# Side-chain replacements in a nanobody against a putative Pseudomonadota lipoprotein

The starting design was a 117-residue nanobody modeled against a putative lipoprotein from Pseudomonadota, or possibly one domain of it. Every structure and binding outcome here was a computational prediction rather than a measurement.

Target sequence: MRSKILSIACLGGISITAHAQVACPSGWIPYSATSCGPAPRTQAAPTQQAPTFSLATTWGAIATDGVKGVLGTAVGGESERGAARTAMADCQAKGGATCKVQLTYSNGCGAMIVGSKGFSTAGAGTREEAIQKGMAICQTDGDTACRLYYTDCSLPKSAR

Starting nanobody: EVQLVESGGGLVQPGGSLRLSCAASGGTLSKSQVGWFRQAPGKEREFVAAIDAEEGTTAYADSVKGRFTISADNSKNTAYLQMNSLKPEDTAVYYCAKDRFIGVLDWGQGTLVTVSS

Co-folded model of the target and the binder:
């Protein structure tokens, strides 16, 4: 009778779980093989908690009257419709007769690009992005002499 | 380039009617605003009416409200000015204009309207 089945200390030798520990972000330690957490705090808590606040959405708008040559604008509006009405009222106060909303945007920036035969408007999270989007539209439409005409930003504000 | 051609001007008696046309070529009116302006002898050019050809919104000078009607037919790429109850003070050269960009207008050649007995 021969007994030579071996092998299999391999199962017990698989302490590979030490290699499967989750990589933790800087300043964090493993709490388990699959979780990280902050190091225990040994320093006194700050004398105050970080301020609590929320950000409120703000709205901007662009309105135009092409025949009367008027631009109406709004930033810091509390709603899309409110910003649109403010931009329309601004266009009308400047002498617009057939004012029209071209763009509404929130928590970001708007831009108006003009070319030799038309214009474009675009909104984005940053001024540069809004300008780049408007320029791309102007160029894709086959326009020439594309340039920035107007840009502004309506950023989130504290609502506390 | 957009070209605008006005037509429909002429001599008419007071109280009469005329319809001016503004035909566009080299571009479309359907996403544009179109205006009518007029210039009487010895006077500055003045606004008469405007339409947003996309939305249909219209506006009129006070002197023509209730008598004149601006319209657009996008299928014909043409804007119109229906002028009713004409008065001698409506005598002028009438110009069609289309916006290219805010305050940059393409102009027609003008059409003369004379209101006299």
């Amino acid at each position: 009778m021969r007994s030579k089945i071996l092998s299999i200390a391999c199962l017990g030798g698989i302490s590979i779980t030490a290699h499967a520990q989750v990589a933790c972000p800087s300043g964090w330690i493993p709490y388990s093989a699959t979780s990280c957490g902050p190091a225990p705090r040994t320093q006194a808590a700050p004398t105050q908690q970080a301020p609590t606040f929320s950000l409120a959405t703000t709205w901007g708008a662009i309105a135009t009257d092409g025949v009367k040559g008027v631009l109406g604008t709004a930033v810091g509006g509390e709603s899309e419709r409110g910003a649109a009405r403010t931009a329309m009222a601004d266009c009308q106060a400047k002498g617009g007769a057939t004012c029209k909303v071209q763009l509404t945007y929130s928590n970001g920036c708007g831009a108006m690009i003009v070319g030799s035969k038309g214009f474009s408007t675009a909104g984005a999270g940053t001024r540069e992005e809004a300008i780049q989007k408007g320029m791309a539209i102007c160029q894709t439409d086959g326009d020439t002499a594309c340039r920035l005409y107007y840009t502004d930003c309506s950023l989130p504000k504290s609502a506390r | 380039e957009v070209q605008l051609v006005e037509s429909g001007g002429g001599l008419v008696q007071p109280g009469g009617s005329l319809r001016l046309s503004c035909a566009a070529s080299g571009g479309t009116l359907s996403k544009s605003q179109v205006g009518w302006f007029r210039q009487a002898p010895g006077k500055e050019r003045e606004f008469v009416a405007a339409i947003d050809a996309e939305e249909g919104t219209t506006a009129y000078a006070d002197s023509v409200k209730g008598r004149f009607t601006i319209s657009a037919d996008n299928s014909k790429n043409t804007a119109y000015l229906q002028m009713n109850s004409l008065k001698p003070e409506d005598t002028a050269v009438y110009y069609c204009a289309k916006d290219r960009f805010i305050g940059v207008l393409d102009w027609g050649q003008g059409t003369l309207v004379t209101v006299s007995s």

Numbering is sequential along each chain, and replacements always refer to the nanobody.

In CDR3, Ile102 sat against target Thr64, Gly69, Val70, Leu71, Met112 and Tyr149, while Phe101 touched target Val114. Gln33 in CDR1 hydrogen-bonded to target Thr98 and the backbone of Gly66 and Val67. Framework Phe37 and Phe47 met target Val67 and Lys68, and Glu54 in CDR2 formed a salt bridge with target Lys100.

## Leu105Tyr

Leu105Tyr in CDR3 was computed to be strongly unfavorable against the starting design. Leucine had only grazed target Gly66 and Val67, and the mutant could not be placed reliably. The larger ring may not have fitted beside that loop.

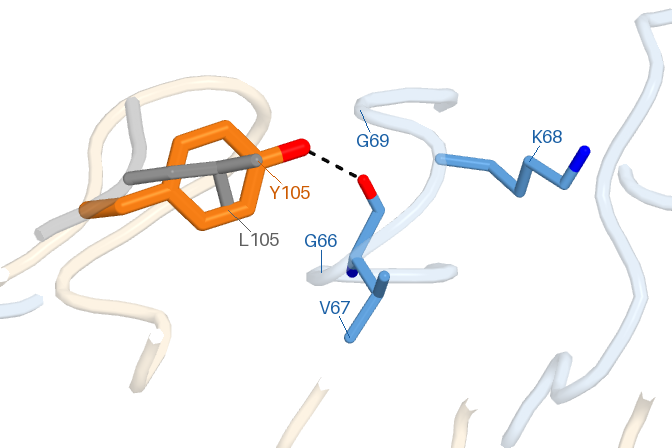
Leu105Tyr near target Gly66, Val67 and Lys68, with the old side chain gray, the new one orange and the target blue. In every panel, a dashed line is a polar contact in that particular model; the discussion ignores those that don't recur across predictions.

## Gly35Phe, Arg100Pro and Phe101Ser

With Gly35Phe, Arg100Pro and Phe101Ser, predicted binding was greatly reduced. Gly35 in CDR1 had lain near target Val67, Arg100 in CDR3 against target Ser116 and Lys117, and Phe101 against target Val114. No dependable pose emerged, and the replacements could not be judged separately.

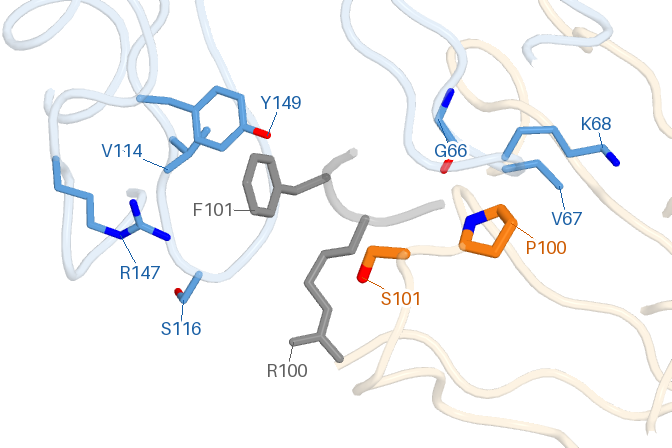
Phe101Ser and Arg100Pro overlaid on the earlier pose, near target Val114, Ser116 and Tyr149.

## Phe101Asp

The predicted effect of Phe101Asp was sharply negative. The mutant's placement was uncertain, but a carboxylate would plausibly be a poor substitute for a ring beside the target's nonpolar Val114.

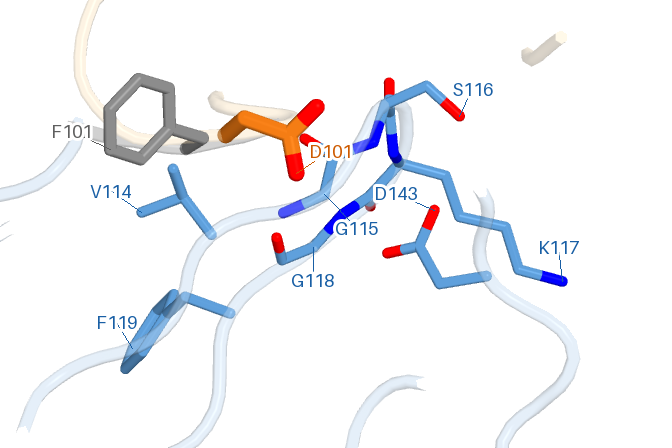
Phe101Asp overlaid on the earlier pose, near target Val114, Gly115 and Phe119.

## Gly35Arg and Gly103Leu

Gly35Arg with Gly103Leu was far inferior by the score. Gly35 had brushed target Val67, and Gly103 in CDR3 had shared a backbone hydrogen bond with target Gly66. Added bulk at either site might explain why the model found no clear pose.

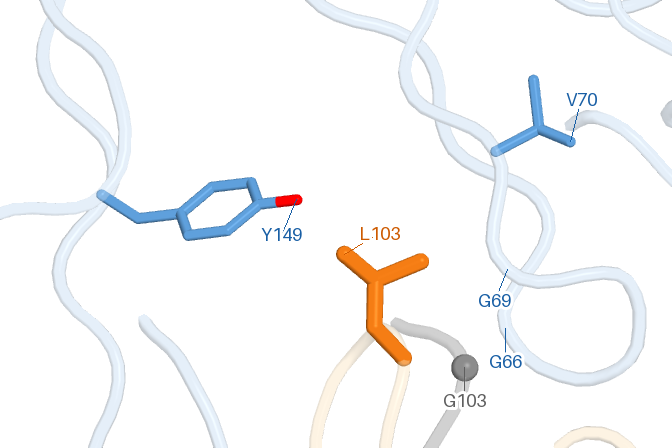
Gly103Leu overlaid on the earlier pose, near target Gly66, Gly69 and Tyr149.

## Val34Phe and Phe101Leu

Val34Phe with Phe101Leu was computed to be highly unfavorable. CDR1 position 34 only skimmed target Val67 with either side chain. Leu101 left target Val114 for Gly115 and Gly118, and Ile102 lost contact with target Leu71.

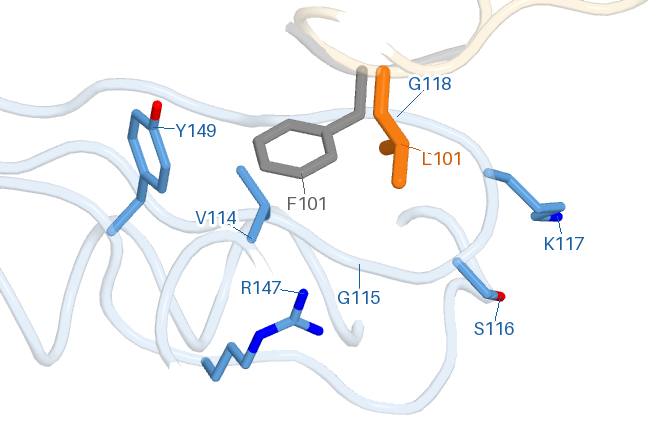
Phe101Leu near target Val114, Gly115 and Gly118.

## Phe101Leu

Phe101Leu alone greatly reduced predicted binding, so Val34Phe was not needed for a large drop. Leucine again traded target Val114 for Gly115 and Gly118, whose exposed backbone its side chain could not hydrogen-bond to.

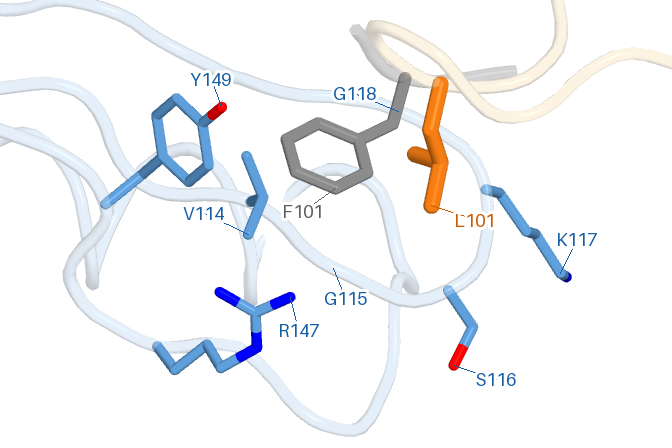
The single Phe101Leu replacement beside target Val114, Gly115 and Gly118.

## Gln33Glu, Asp99Glu and Phe101Ser

Together, Gln33Glu, Asp99Glu and Phe101Ser had a large negative predicted effect. The model could not settle on a pose. Glutamate lacks the amide donor that Gln33 probably offered the target backbone, but the changes at CDR3 Asp99, beside target Gly66, and at Phe101 may also have mattered.

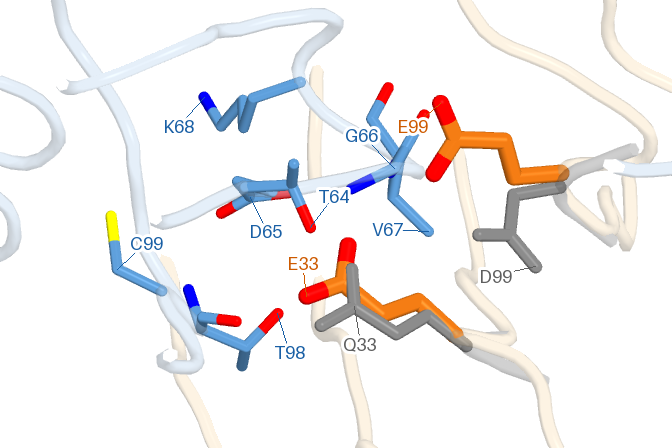
Gln33Glu and Asp99Glu overlaid on the earlier pose, near target Gly66, Val67 and Thr98.

## Phe101His

Phe101His improved predicted binding, and this mutant became the current lead. Histidine kept the contact with target Val114, reached Gly118 and Phe119, and hydrogen-bonded to the backbone of Gly115. A polar ring apparently suited this mix of nonpolar surface and open backbone.

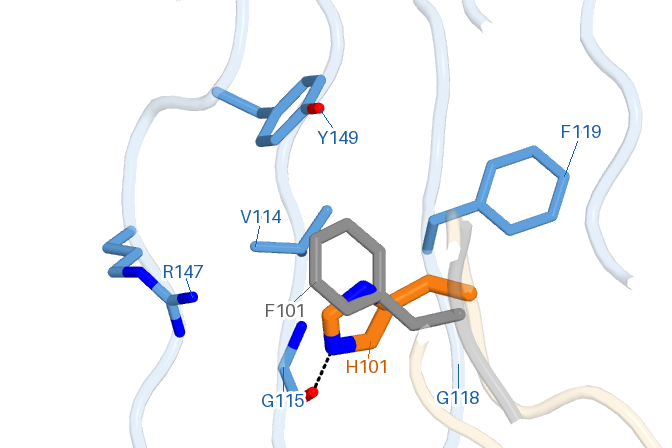
Phe101His among target Val114, Gly115, Gly118 and Phe119.

## Ile102Phe and Gly103Lys

Ile102Phe with Gly103Lys was much inferior to the current lead by the score. Phe102 gained target Val114 but left Thr64. Lys103 gave up glycine's bond to target Gly66, instead touching Gly69 and hydrogen-bonding to Tyr149. Elsewhere, Glu55 displaced Asp52 as a salt-bridge partner of target Lys100, and Arg100 lost its hold on target Ser116 and Lys117. New contacts from Phe47 and Ala50 apparently did not compensate.

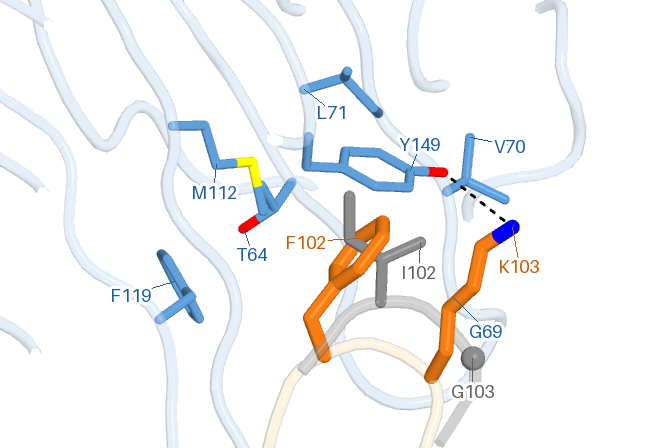
Ile102Phe and Gly103Lys near target Gly69, Met112 and Tyr149.

## Ala53Val, His101Gly and Ile102Val

Predicted binding fell steeply with Ala53Val, His101Gly and Ile102Val. CDR2 position 53 made no lasting target contact before or after. Gly101 lost the bond to target Gly115, and Val102 no longer reached target Leu71, suggesting that the smaller residues left the site underfilled.

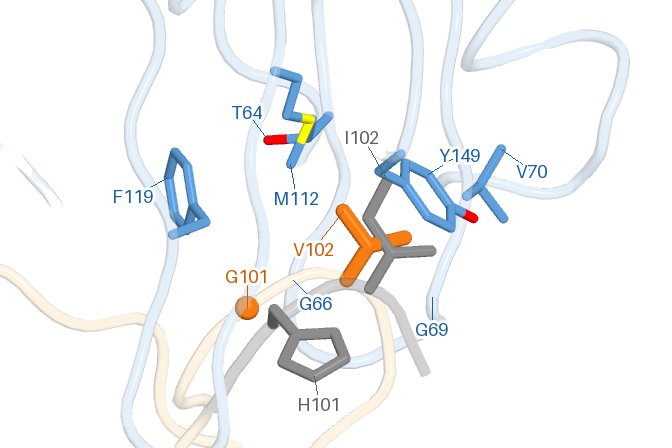
Ile102Val and His101Gly near target Thr64, Met112 and Phe119.

## His101Ile and Ile102His

His101Ile with Ile102His was computed to be very unfavorable. No trustworthy pose was obtained. The swap removed the side chain that bonded to target Gly115 and put a polar ring where isoleucine had met target Val70, Leu71 and Met112; either could have hurt.

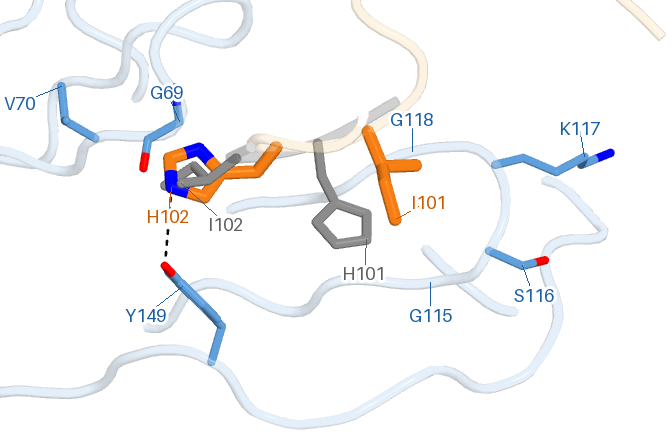
Ile102His and His101Ile overlaid on the earlier pose, near target Val70, Gly115 and Tyr149.

## His101Ser, Ile102Phe and Gly103Lys

The predicted effect of His101Ser, Ile102Phe and Gly103Lys was positive, and all three entered the current lead. Ser101 hydrogen-bonded to the backbone of target Gly115 and Gly118. Phe102 kept isoleucine's contacts and added target Val114, while Lys103 bonded to the backbone of target Gly69 instead of Gly66. Phe47 gained target Val67 and Ala97, and Ala50 also met Val67.

Only Ser101 distinguished this mutant from the earlier Ile102Phe and Gly103Lys pair. Serine may have left room for the phenyl ring beside target Val114, which histidine had itself touched.

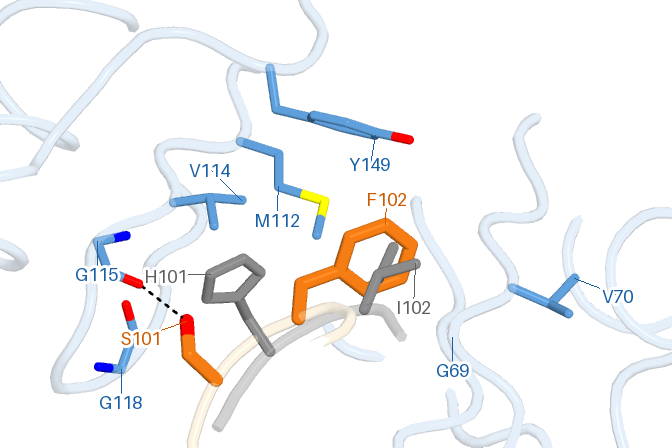
Ile102Phe and His101Ser near target Met112, Val114, Gly115 and Gly118.

## Ser101Gly, Phe102Val and Val104Asp

Ser101Gly, Phe102Val and Val104Asp gave a mutant that was far inferior by the score. Gly101 lost serine's hydrogen bonds, Val102 lost target Val114, and CDR3 position 104 still had no stable contact. The nanobody shifted, breaking the Lys103 bond to target Gly69 and contacts with target Ala97 and Thr98. Smaller CDR3 side chains may have anchored it less well.

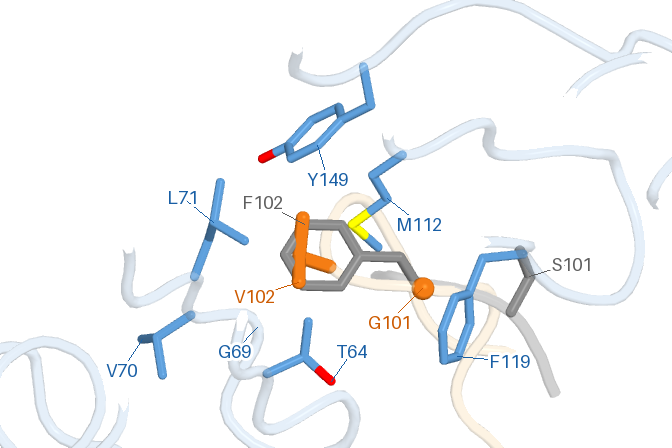
Phe102Val and Ser101Gly near target Leu71, Met112 and Phe119.

## Gly35Leu, Ala50Trp and Arg100Leu

Gly35Leu, Ala50Trp and Arg100Leu reduced predicted binding severely. Gly35 and CDR2 Ala50 had both bordered target Val67, and Arg100 had rested on target Lys117. Crowding around Val67 was a plausible cause, though the pose was too uncertain to tell.

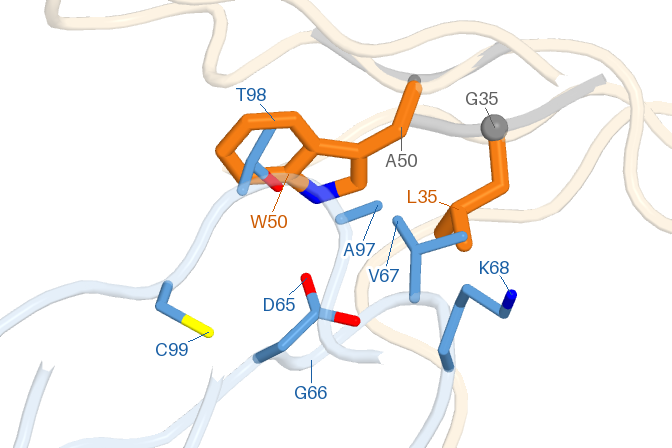
Ala50Trp and Gly35Leu overlaid on the earlier pose, near target Val67, Ala97 and Thr98.

## Asp99Glu and Val104Ile

Asp99Glu with Val104Ile was superior by the score, and both joined the current lead. Glu99 lay against target Gly66 as aspartate had, Ile104 came into faint contact with target Gly115 and Ser116, and Thr57 left target Thr98. These small changes did not clearly explain the gain.

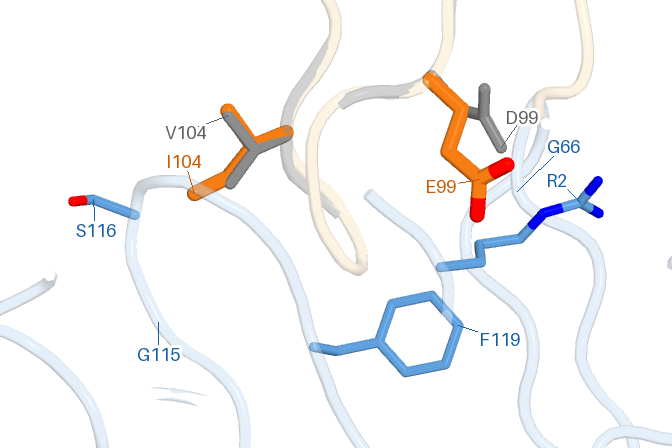
Asp99Glu and Val104Ile near target Gly66, Gly115 and Ser116.

## Asp52Ile

Asp52Ile in CDR2 was computed to be unfavorable. Isoleucine touched target Thr98 and Lys100 but could not keep aspartate's salt bridge with that lysine, the likeliest cost. Gln33 also gained target Asp65, while Ala50 lost target Val67.

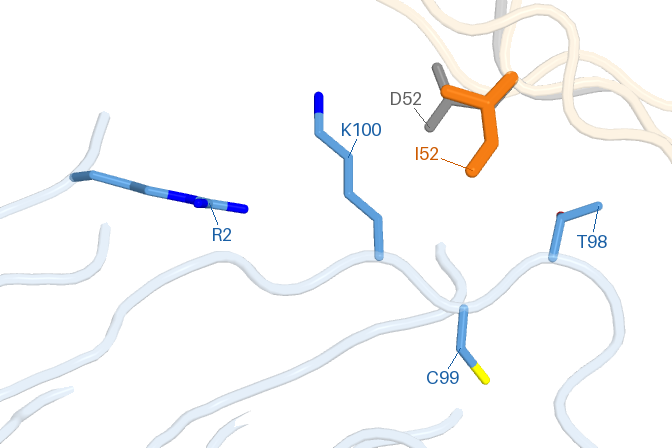
Asp52Ile beside target Thr98 and Lys100.

## Asp52Thr, Glu55Asp and Phe102Asp

The predicted effect of Asp52Thr, Glu55Asp and Phe102Asp was heavily negative. The mutant had no well-defined pose. One acid that had paired with target Lys100 was removed and another shortened, while a charge replaced the ring in the target's hydrophobic patch. Any of these could have contributed.

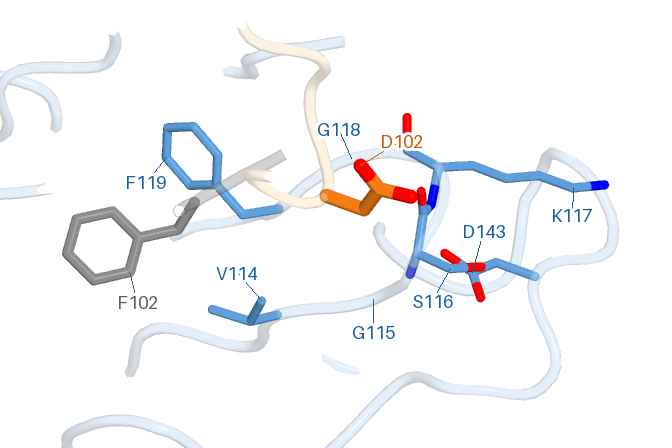
Phe102Asp overlaid on the earlier pose, near target Val114, Gly115 and Phe119.

## The resulting design

The best design carried Asp99Glu, Phe101Ser, Ile102Phe, Gly103Lys and Val104Ile, all in CDR3. Its predicted binding was greatly improved over the start, and its interface was modeled with confidence.

Final nanobody: EVQLVESGGGLVQPGGSLRLSCAASGGTLSKSQVGWFRQAPGKEREFVAAIDAEEGTTAYADSVKGRFTISADNSKNTAYLQMNSLKPEDTAVYYCAKERSFKILDWGQGTLVTVSS

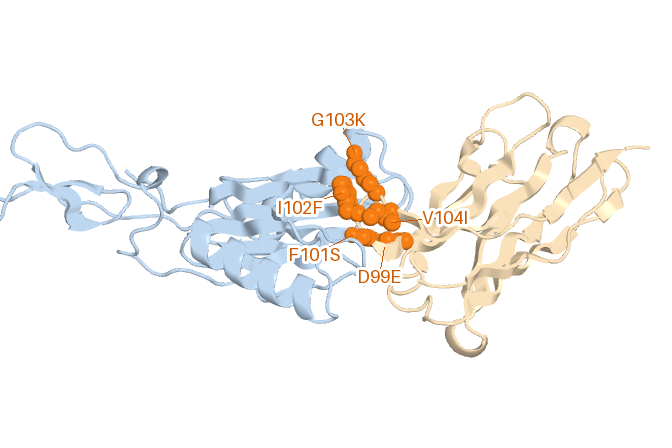
The final complex, with the target pale blue, the nanobody pale orange and side chains that differ from the start as orange spheres.

## What the predictions favored

The predictions favored a hydrophobic residue at nanobody position 102, covering the patch around target Val70, Leu71, Met112, Val114 and Tyr149. Position 101 did best with a neutral side chain able to hydrogen-bond to the backbone at target Gly115. The two were coupled: Phe102 and Lys103 were favorable alongside Ser101 but not His101.

The final model also held Gln33 against the target backbone, Phe37 and Phe47 on target Val67, and acids at 52, 54 and 55 paired with target Lys100.

The predictions argued against leucine or aspartate at 101, tyrosine at 105 and isoleucine in place of Asp52. Bulk at 35, glycine at 101, and smaller or polar residues at 102 also looked worth avoiding, though these appeared only in combination with other replacements.